# A Nanobody Against a Sulfur Carrier Protein: Reading the Interface Substitution by Substitution

The target is the molybdopterin synthase sulfur carrier subunit from the TACK group of archaea, a small protein that helps build the molybdenum cofactor. The site poses a mixed chemical problem. One exposed strand alternates acidic and greasy residues, so a binder lying along it meets negative charge and oily surface by turns. Beside it sit a helix with acidic and polar residues, a short greasy loop and a positively charged arginine. How can one small surface satisfy all of these at once?

The binder is a nanobody, numbered sequentially along the chain shown. Every structure and every binding outcome described here is computed, not measured.

Target sequence: MMKIKVKFFALIRELAGTKEIEIECREGMKISDLLRELTNTLPDKFREYVFEGSEVSKSLIILVNGKGISEMKGLETELKDSDEIALLPPVSGG

Starting nanobody: DVQLVESGGGLVQPGGSLRLSCAASESLTDDTPIAWYRQGPGEQRELVAVIINPDMRIYADSVKGRFTISRDNAKNMVYLLMSNLRPEDTAVYYCNRGYNPPWGQGTQVTVSS

Structure prediction before any mutation:
Amino acid sequence: MMKIKVKFFALIRELAGTKEIEIECREGMKISDLLRELTNTLPDKFREYVFEGSEVSKSLIILVNGKGISEMKGLETELKDSDEIALLPPVSGG
Amino acid sequence: DVQLVESGGGLVQPGGSLRLSCAASESLTDDTPIAWYRQGPGEQRELVAVIINPDMRIYADSVKGRFTISRDNAKNMVYLLMSNLRPEDTAVYYCNRGYNPPWGQGTQVTVSS
Repeated sequence: MMKIKVKFFALIRELAGTKEIEIECREGMKISDLLRELTNTLPDKFREYVFEGSEVSKSLIILVNGKGISEMKGLETELKDSDEIALLPPVSGG
Repeated sequence: DVQLVESGGGLVQPGGSLRLSCAASESLTDDTPIAWYRQGPGEQRELVAVIINPDMRIYADSVKGRFTISRDNAKNMVYLLMSNLRPEDTAVYYCNRGYNPPWGQGTQVTVSS
């Protein structure tokens, strides 16, 4: 069993109704699996922001230990024990 | 529809423990996510813990390390073991398959110093 921390920032924190959760899961979980489970258990407004139809929103910023998943395997990035996942909206102003 | 009934709430001292029960009207499978939510006075309902399958559990940061969610499919029960209770854990606790209605009556937990 692994323990993963997920932090929600800015608007996403408000949509999720919490700033942080801890997940206990088995090894081999991917970012895509994580997002699916979160949208099943958090308020509908969270799902509507994270997904555009059946696809993960391209404007959602996802970091694993501070590194963007686009620099890794994207949504197929595997989670490791003690990983910290951050979900952020795009930075406004820019 | 599976109906879920909460029980096990009560009055407890800070630092105490309680086990809440969520009884299902039909057989539960390992693939049926069950969650506990709570609503304190004047608060929005918030996620407490989820058991998704034997290999995945989710805990709100405010309860991690103190609360444990478990499932007994043979008895059609989901449990929330609450330890080291604090006054801020005072709320009506609900179990549900997700964040959406319908909601049960809930079970009141009161932690009073």

In the starting model, CDR2 runs alongside the target's strand. The backbones of D55, R57, Y59 and D61 hydrogen-bond to the backbones of the target's R26, E24, E22 and E20. Between them, I58 covers the target's I21 and I23, and M56 reaches I23, C25, M29 and E37. I52 lies against E37 on the target's helix. In CDR3, Y99 rests on the target's L42 and P43. This design is the first running best.

## Trial 1: I58L and Y99N

Do I58L and Y99N together strengthen the predicted binding of the nanobody to the target?

No, predicted binding gets far weaker, and the starting design remains the running best. I58 in CDR2 covers the target's I21 and I23, while Y99 in CDR3 rests on L42 and P43. The variant gives no trustworthy pose, so its new contacts cannot be read. N99 swaps an aromatic ring for a small polar group beside greasy residues, a plausible cost, but the pair cannot be split.

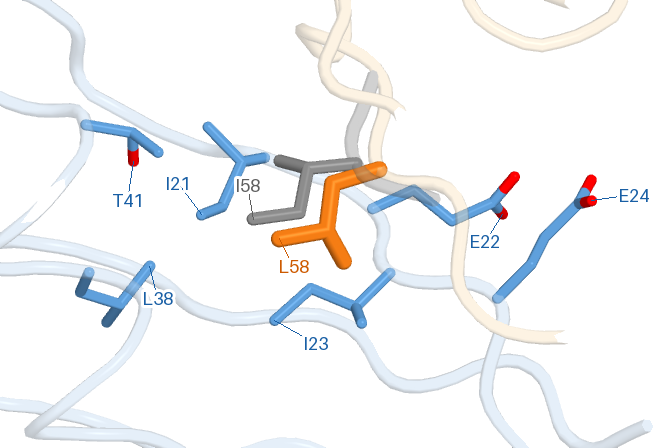
Close-up of I58L laid onto the earlier design's pose, with the old side chain gray, the new one orange and target residues including I21, I23 and T41 blue. Throughout, dashed lines are the polar contacts of just the one model drawn; the discussion ignores those that don't recur across predictions.

## Trial 2: I58A

Where does the I58A variant stand relative to the running best in predicted binding?

Far behind it, so I58 stays. This substitution is made alone, so the loss belongs to position 58. Isoleucine covers the target's I21 and I23; alanine keeps the greasy character but is much smaller. Lost hydrophobic contact is the likely reason, though the variant's pose is too uncertain to show it.

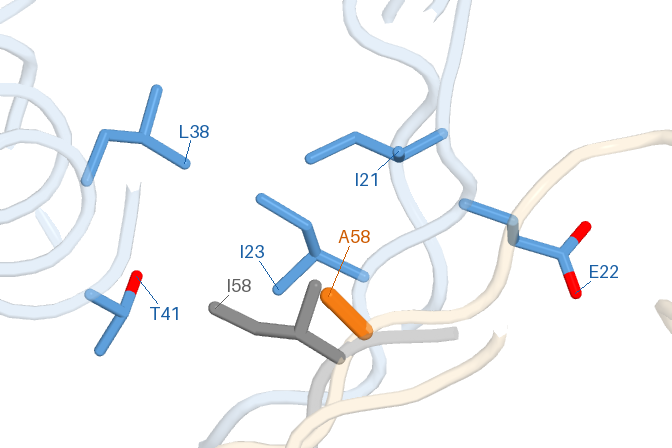
Close-up of I58A, with the target's I21, I23, L38 and T41 among the residues drawn.

## Trial 3: D55Y and Y99I

Do D55Y and Y99I together make this nanobody stickier to the target, as modelled?

No, less sticky, and the running best is unchanged. D55 in CDR2 pairs its negative charge with the target's R26, which an uncharged tyrosine cannot do. Y99 gives up its aromatic ring above L42 and P43 for a smaller greasy side chain. Either change might contribute; the model offers no reliable pose to help decide.

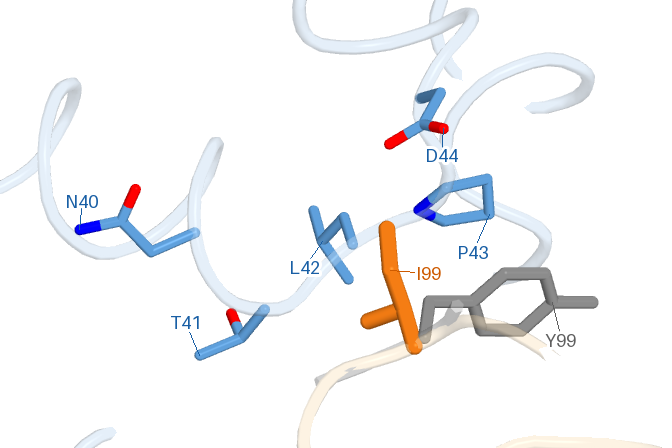
Close-up of Y99I, with the target's N40, T41, L42, P43 and D44 drawn.

## Trial 4: M56I and Y59N

Would the variant with M56I and Y59N be expected to bind the target less well than the running best?

Yes, far less well, so neither substitution is kept. M56 in CDR2 touches the target's I23, C25, M29 and E37. Y59 lies against E24 while its backbone hydrogen-bonds to E22. Isoleucine is still greasy but shaped differently, whereas asparagine removes an aromatic ring. With no dependable pose and two changes at once, the blame cannot be assigned.

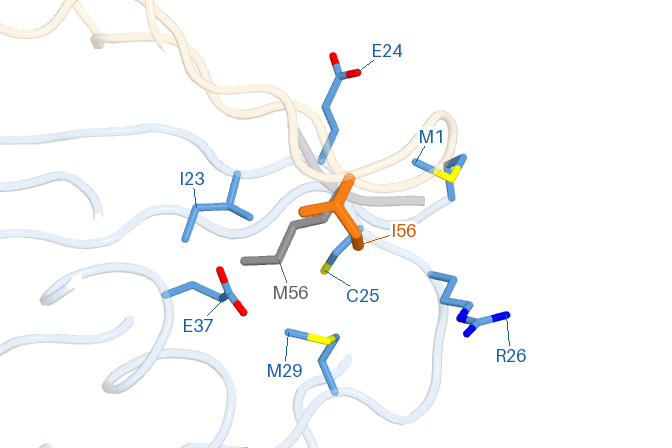
Close-up of M56I laid onto the earlier design's pose, with the target's I23, C25, M29 and E37 among the residues drawn.

## Trial 5: I52H and I58H

Do I52H and I58H together strengthen the predicted binding?

No, it becomes far weaker, and both isoleucines stay. I52 lies against the target's E37, and I58 against I21 and I23. Histidine is more polar than isoleucine, so at position 58 it probably suits the greasy patch poorly. What H52 does beside E37 remains unknown, because the modelled pose is unreliable.

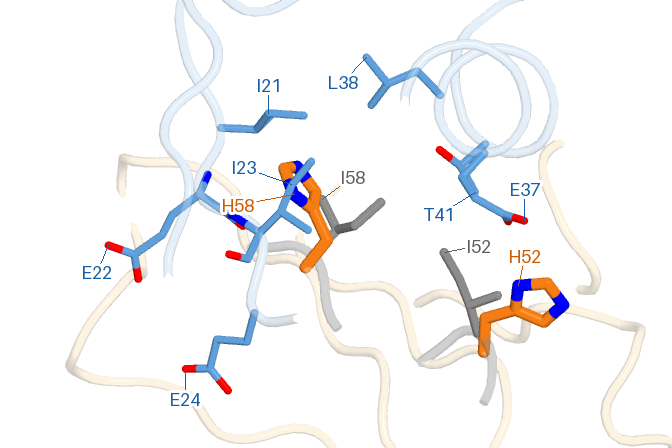
Close-up of I58H and I52H laid onto the earlier design's pose, with the target's I21, I23 and E37 among the residues drawn.

## Trial 6: I52N

Where does the I52N variant stand relative to the running best in predicted binding?

Far ahead of it, so N52 is carried forward. The old isoleucine touches the target's E37 but offers this acid no hydrogen bond. Asparagine keeps the contact and adds a hydrogen bond to E37. A polar side chain facing a charged one is the likely source of the predicted gain.

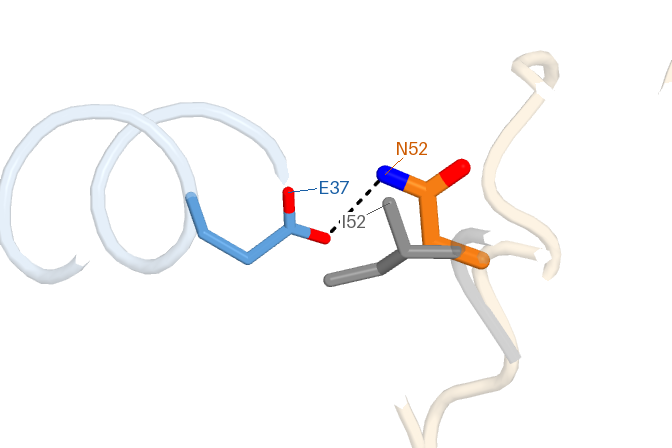
Close-up of I52N, with the target's E37 drawn.

## Trial 7: V50E and M56P

Do V50E and M56P together make the nanobody stickier to the target, as modelled?

No, far less sticky, and the running best keeps V50 and M56. Here the pose can be read. E50 still touches the target's T41 and gains a hydrogen bond to it, but now sits near E37. P56 retains the contacts with I23, M29 and E37, and D55 newly touches C25. Repulsion between E50 and E37 may outweigh the gains, though M56P could also contribute.

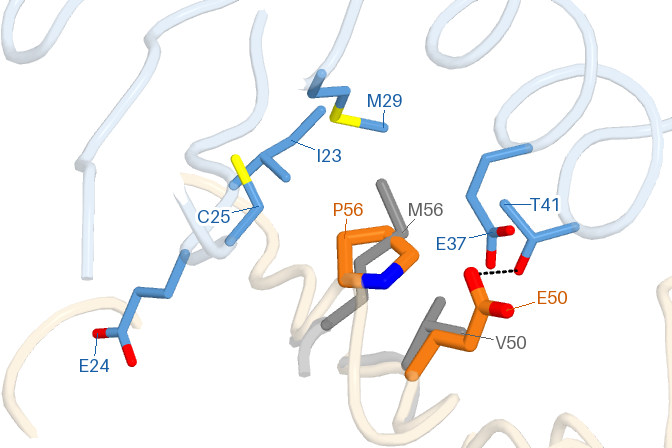
Close-up of M56P and V50E, with the target's I23, M29, E37 and T41 among the residues drawn.

## Trial 8: D55N

Would the D55N variant be expected to bind the target less well than the running best?

Yes, less well, so D55 stays. Before and after, residue 55 touches the target's R26 and hydrogen-bonds to it backbone to backbone. The substitution removes a negative charge near a positive one, yet the listed contacts are the same, so they do not explain the predicted loss.

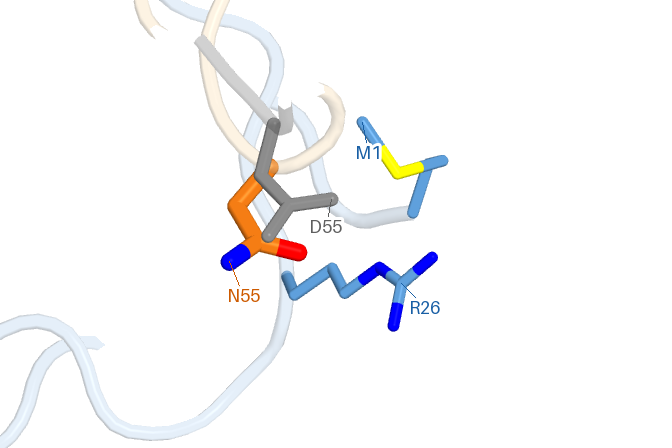
Close-up of D55N, with the target's M1 and R26 drawn.

## Trial 9: I58L and N100Q

Do I58L and N100Q together strengthen the predicted binding?

No, it gets far weaker, and the running best holds. I58 covers the target's I21 and I23; N100 in CDR3 makes only slight contact with D44. Leucine is as greasy as isoleucine but branches differently, so a poorer fit at position 58 is possible. The pose is not trustworthy, and N100Q is never separated from its partner here.

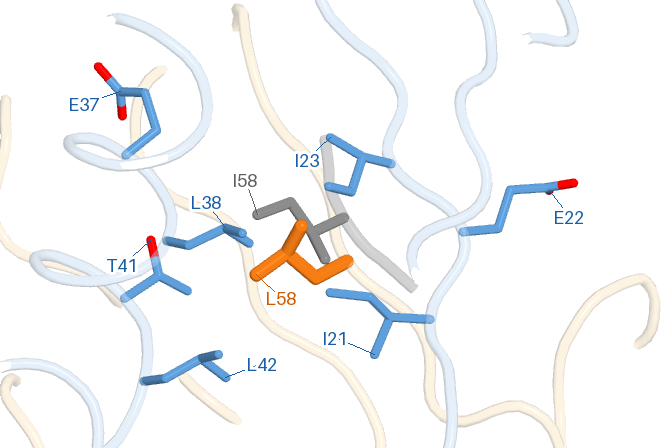
Close-up of I58L, with the target's I21, I23, E37 and L42 among the residues drawn.

## Trial 10: N52I and M56F

Where does the variant with N52I and M56F stand relative to the running best in predicted binding?

Far behind it, so N52 and M56 remain. N52I restores the starting residue and gives up the side chain that hydrogen-bonds to the target's E37. That alone would be expected to cost binding, since I52N is a large predicted gain by itself. M56F puts a bulky ring where methionine touches I23, M29 and E37; its share is unknown, and no clear pose emerges.

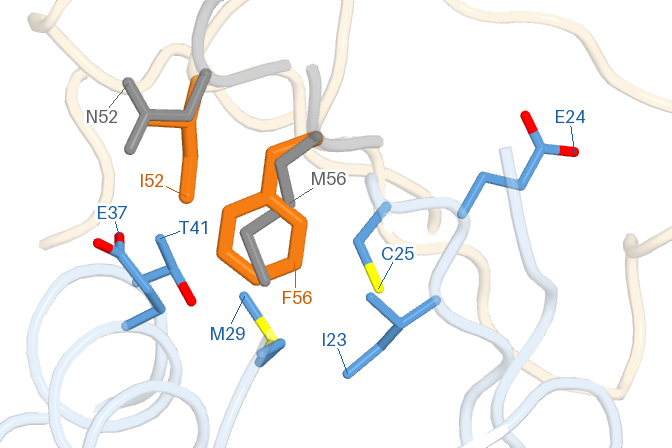
Close-up of M56F and N52I, with the target's I23, C25, M29 and E37 among the residues drawn.

## Trial 11: N52Y and Y59L

Do N52Y and Y59L together make the nanobody stickier to the target, as modelled?

No, far less sticky, and neither is adopted. N52 hydrogen-bonds to the target's E37, and tyrosine, though able to hydrogen-bond, is much larger. Y59L removes an aromatic ring at the residue whose backbone pairs with E22. Crowding at position 52 is one possibility, but the pose is unsettled and the two effects are entangled.

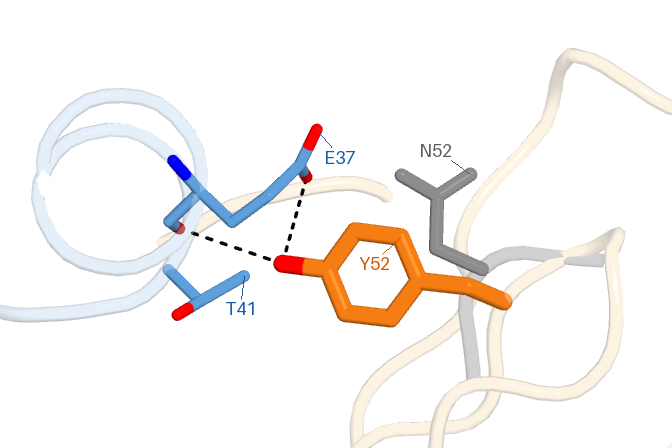
Close-up of N52Y, with the target's E37 and T41 drawn.

## Trial 12: Y59N

Would the Y59N variant be expected to bind the target less well than the running best?

Yes, less well, so Y59 stays. The backbone hydrogen bond to the target's E22 survives, as it can with any side chain that lets the strand lie in place. What disappears is the aromatic ring, so its lost surface is a reasonable suspect, although no listed contact proves it.

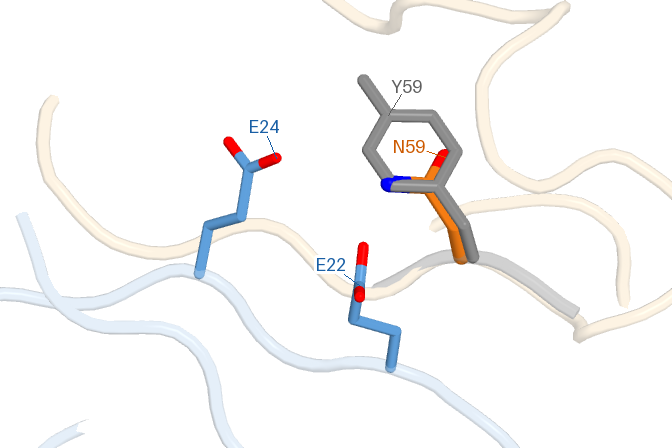
Close-up of Y59N, with the target's E22 and E24 drawn.

## Trial 13: Y59W and Y99W

Do Y59W and Y99W together strengthen the predicted binding?

Yes, they strengthen it, and both tryptophans are carried forward. W99 still covers the target's L42 and P43, and its backbone now hydrogen-bonds to the backbone of N40. W59 keeps its backbone bond to E22. Elsewhere, I58 reaches E37 and K64 forms a salt bridge with E22, while M56 loses I23. A larger aromatic surface may help, but this trial cannot say which tryptophan matters.

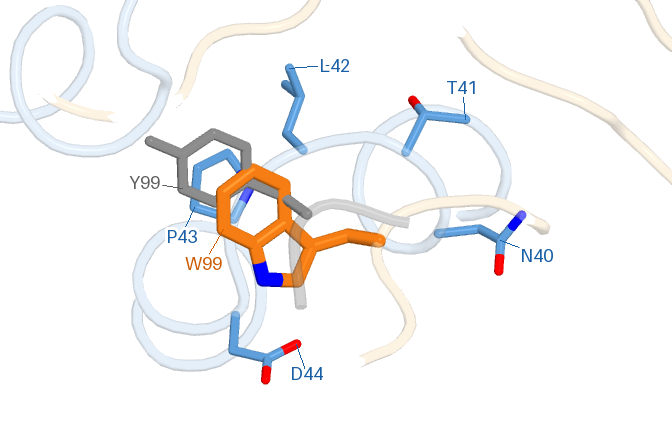
Close-up of Y99W, with the target's N40, T41, L42, P43 and D44 drawn.

## Trial 14: P33R

Where does the P33R variant stand relative to the running best in predicted binding?

Ahead of it, so R33 is carried forward. P33, in CDR1, makes only marginal contact with the target's N40. Arginine rests against N40 and forms a salt bridge with E37. Placing positive charge beside this acid probably accounts for the predicted improvement.

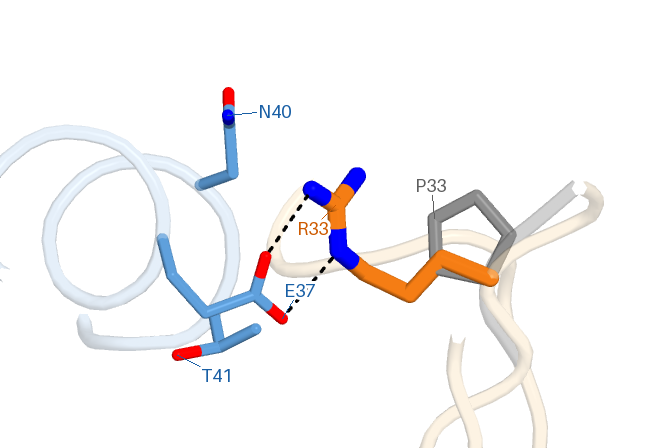
Close-up of P33R, with the target's E37, N40 and T41 drawn.

## Trial 15: W59Y

Does W59Y make the nanobody stickier to the target, as modelled?

No, about equally sticky, so the running best keeps W59. Tyrosine loses the tryptophan's contact with the target's E24 but preserves the backbone hydrogen bond to E22. Either aromatic residue seems to serve. This also hints that Y99W, rather than Y59W, supplies most of the gain the two tryptophans bring together.

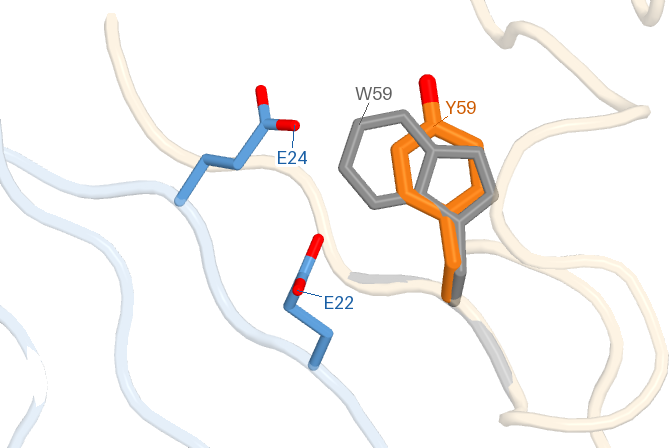
Close-up of W59Y, with the target's E22 and E24 drawn.

## Trial 16: R33T

Would the R33T variant be expected to bind the target less well than the running best?

Yes, less well, so R33 stays. Threonine manages a hydrogen bond to the target's E37, but the salt bridge and the contact with N40 are gone, and I58 no longer touches E37. Losing the positive charge opposite an acid is the likeliest reason.

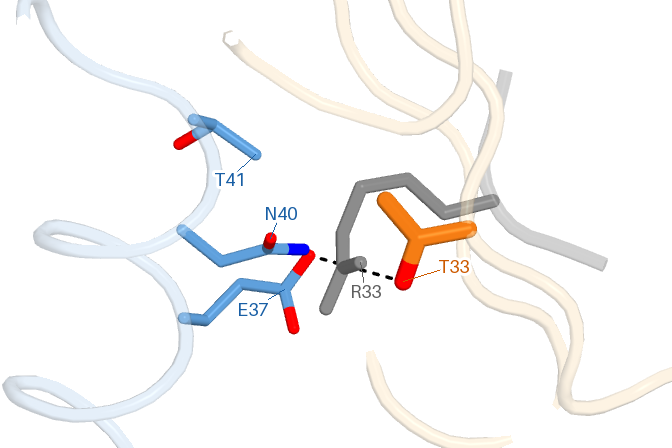
Close-up of R33T, with the target's E37, N40 and T41 drawn.

## Trial 17: D55Y

Does D55Y, now on its own, strengthen the predicted binding?

No, it stays about the same, and D55 is retained. Tyrosine still touches the target's M1 and R26 but loses the salt bridge with R26, and M56 loses C25. The larger aromatic side chain may compensate for the missing charge, something a small asparagine could not do.

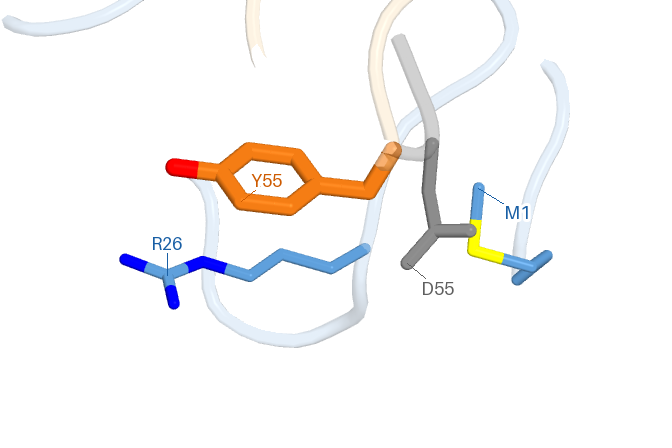
Close-up of D55Y, with the target's M1 and R26 drawn.

## Trial 18: R57Y

Where does the R57Y variant stand relative to the running best in predicted binding?

Level with it, so R57 is left in place. The one listed contact, a backbone hydrogen bond to the target's E24, is unchanged. Since the backbone makes it, the side chain's identity appears to matter little here.

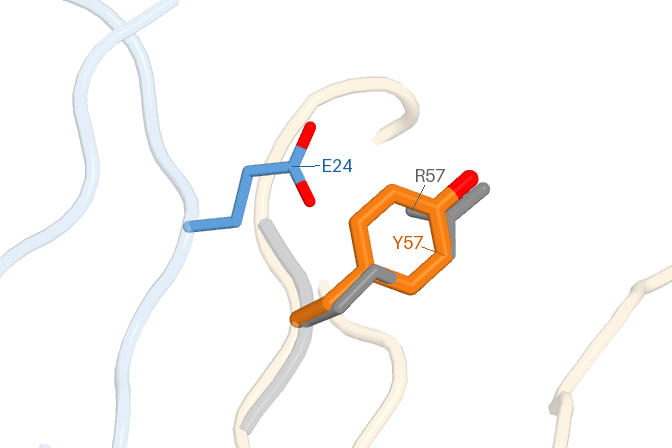
Close-up of R57Y, with the target's E24 drawn.

## What this target wants from a binder

The overall best is the design carrying I52N, Y59W, Y99W and P33R, predicted to bind far better than the start.

Best design: DVQLVESGGGLVQPGGSLRLSCAASESLTDDTRIAWYRQGPGEQRELVAVINNPDMRIWADSVKGRFTISRDNAKNMVYLLMSNLRPEDTAVYYCNRGWNPPWGQGTQVTVSS

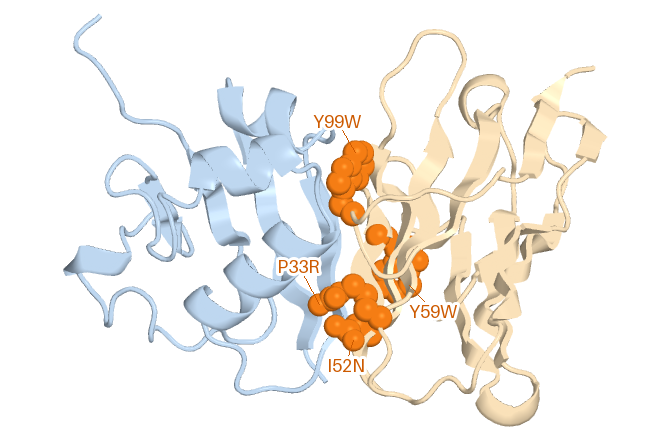
The whole final complex, with the target pale blue, the binder pale orange and the side chains that differ from the start shown as orange spheres.

The predictions favor a CDR2 strand that pairs backbone to backbone with the target's E20, E22 and E24, with side chains chosen for what each one faces. Position 58 needs a greasy residue that fills the space over I21 and I23. Isoleucine does so; alanine alone is far worse, and leucine and histidine appear only in losing pairs.

The target's E37 rewards polar or positive partners. Asparagine at 52 and arginine at 33 each help when introduced alone, while threonine at 33 falls short. A new acid nearby looks risky, though V50E is tried only alongside M56P.

Position 99 favors a broad aromatic residue over L42 and P43, with tryptophan the best supported, if indirectly. Position 59 also favors an aromatic: tyrosine and tryptophan are about equal, and asparagine is worse. At 55, near R26, aspartate and tyrosine score alike in the later design, whereas asparagine loses ground in an earlier one. Position 57 seems tolerant of a changed side chain.

Methionine at 56 is best left alone for now: every replacement comes with a second substitution and fares far worse, so its own importance remains unsettled.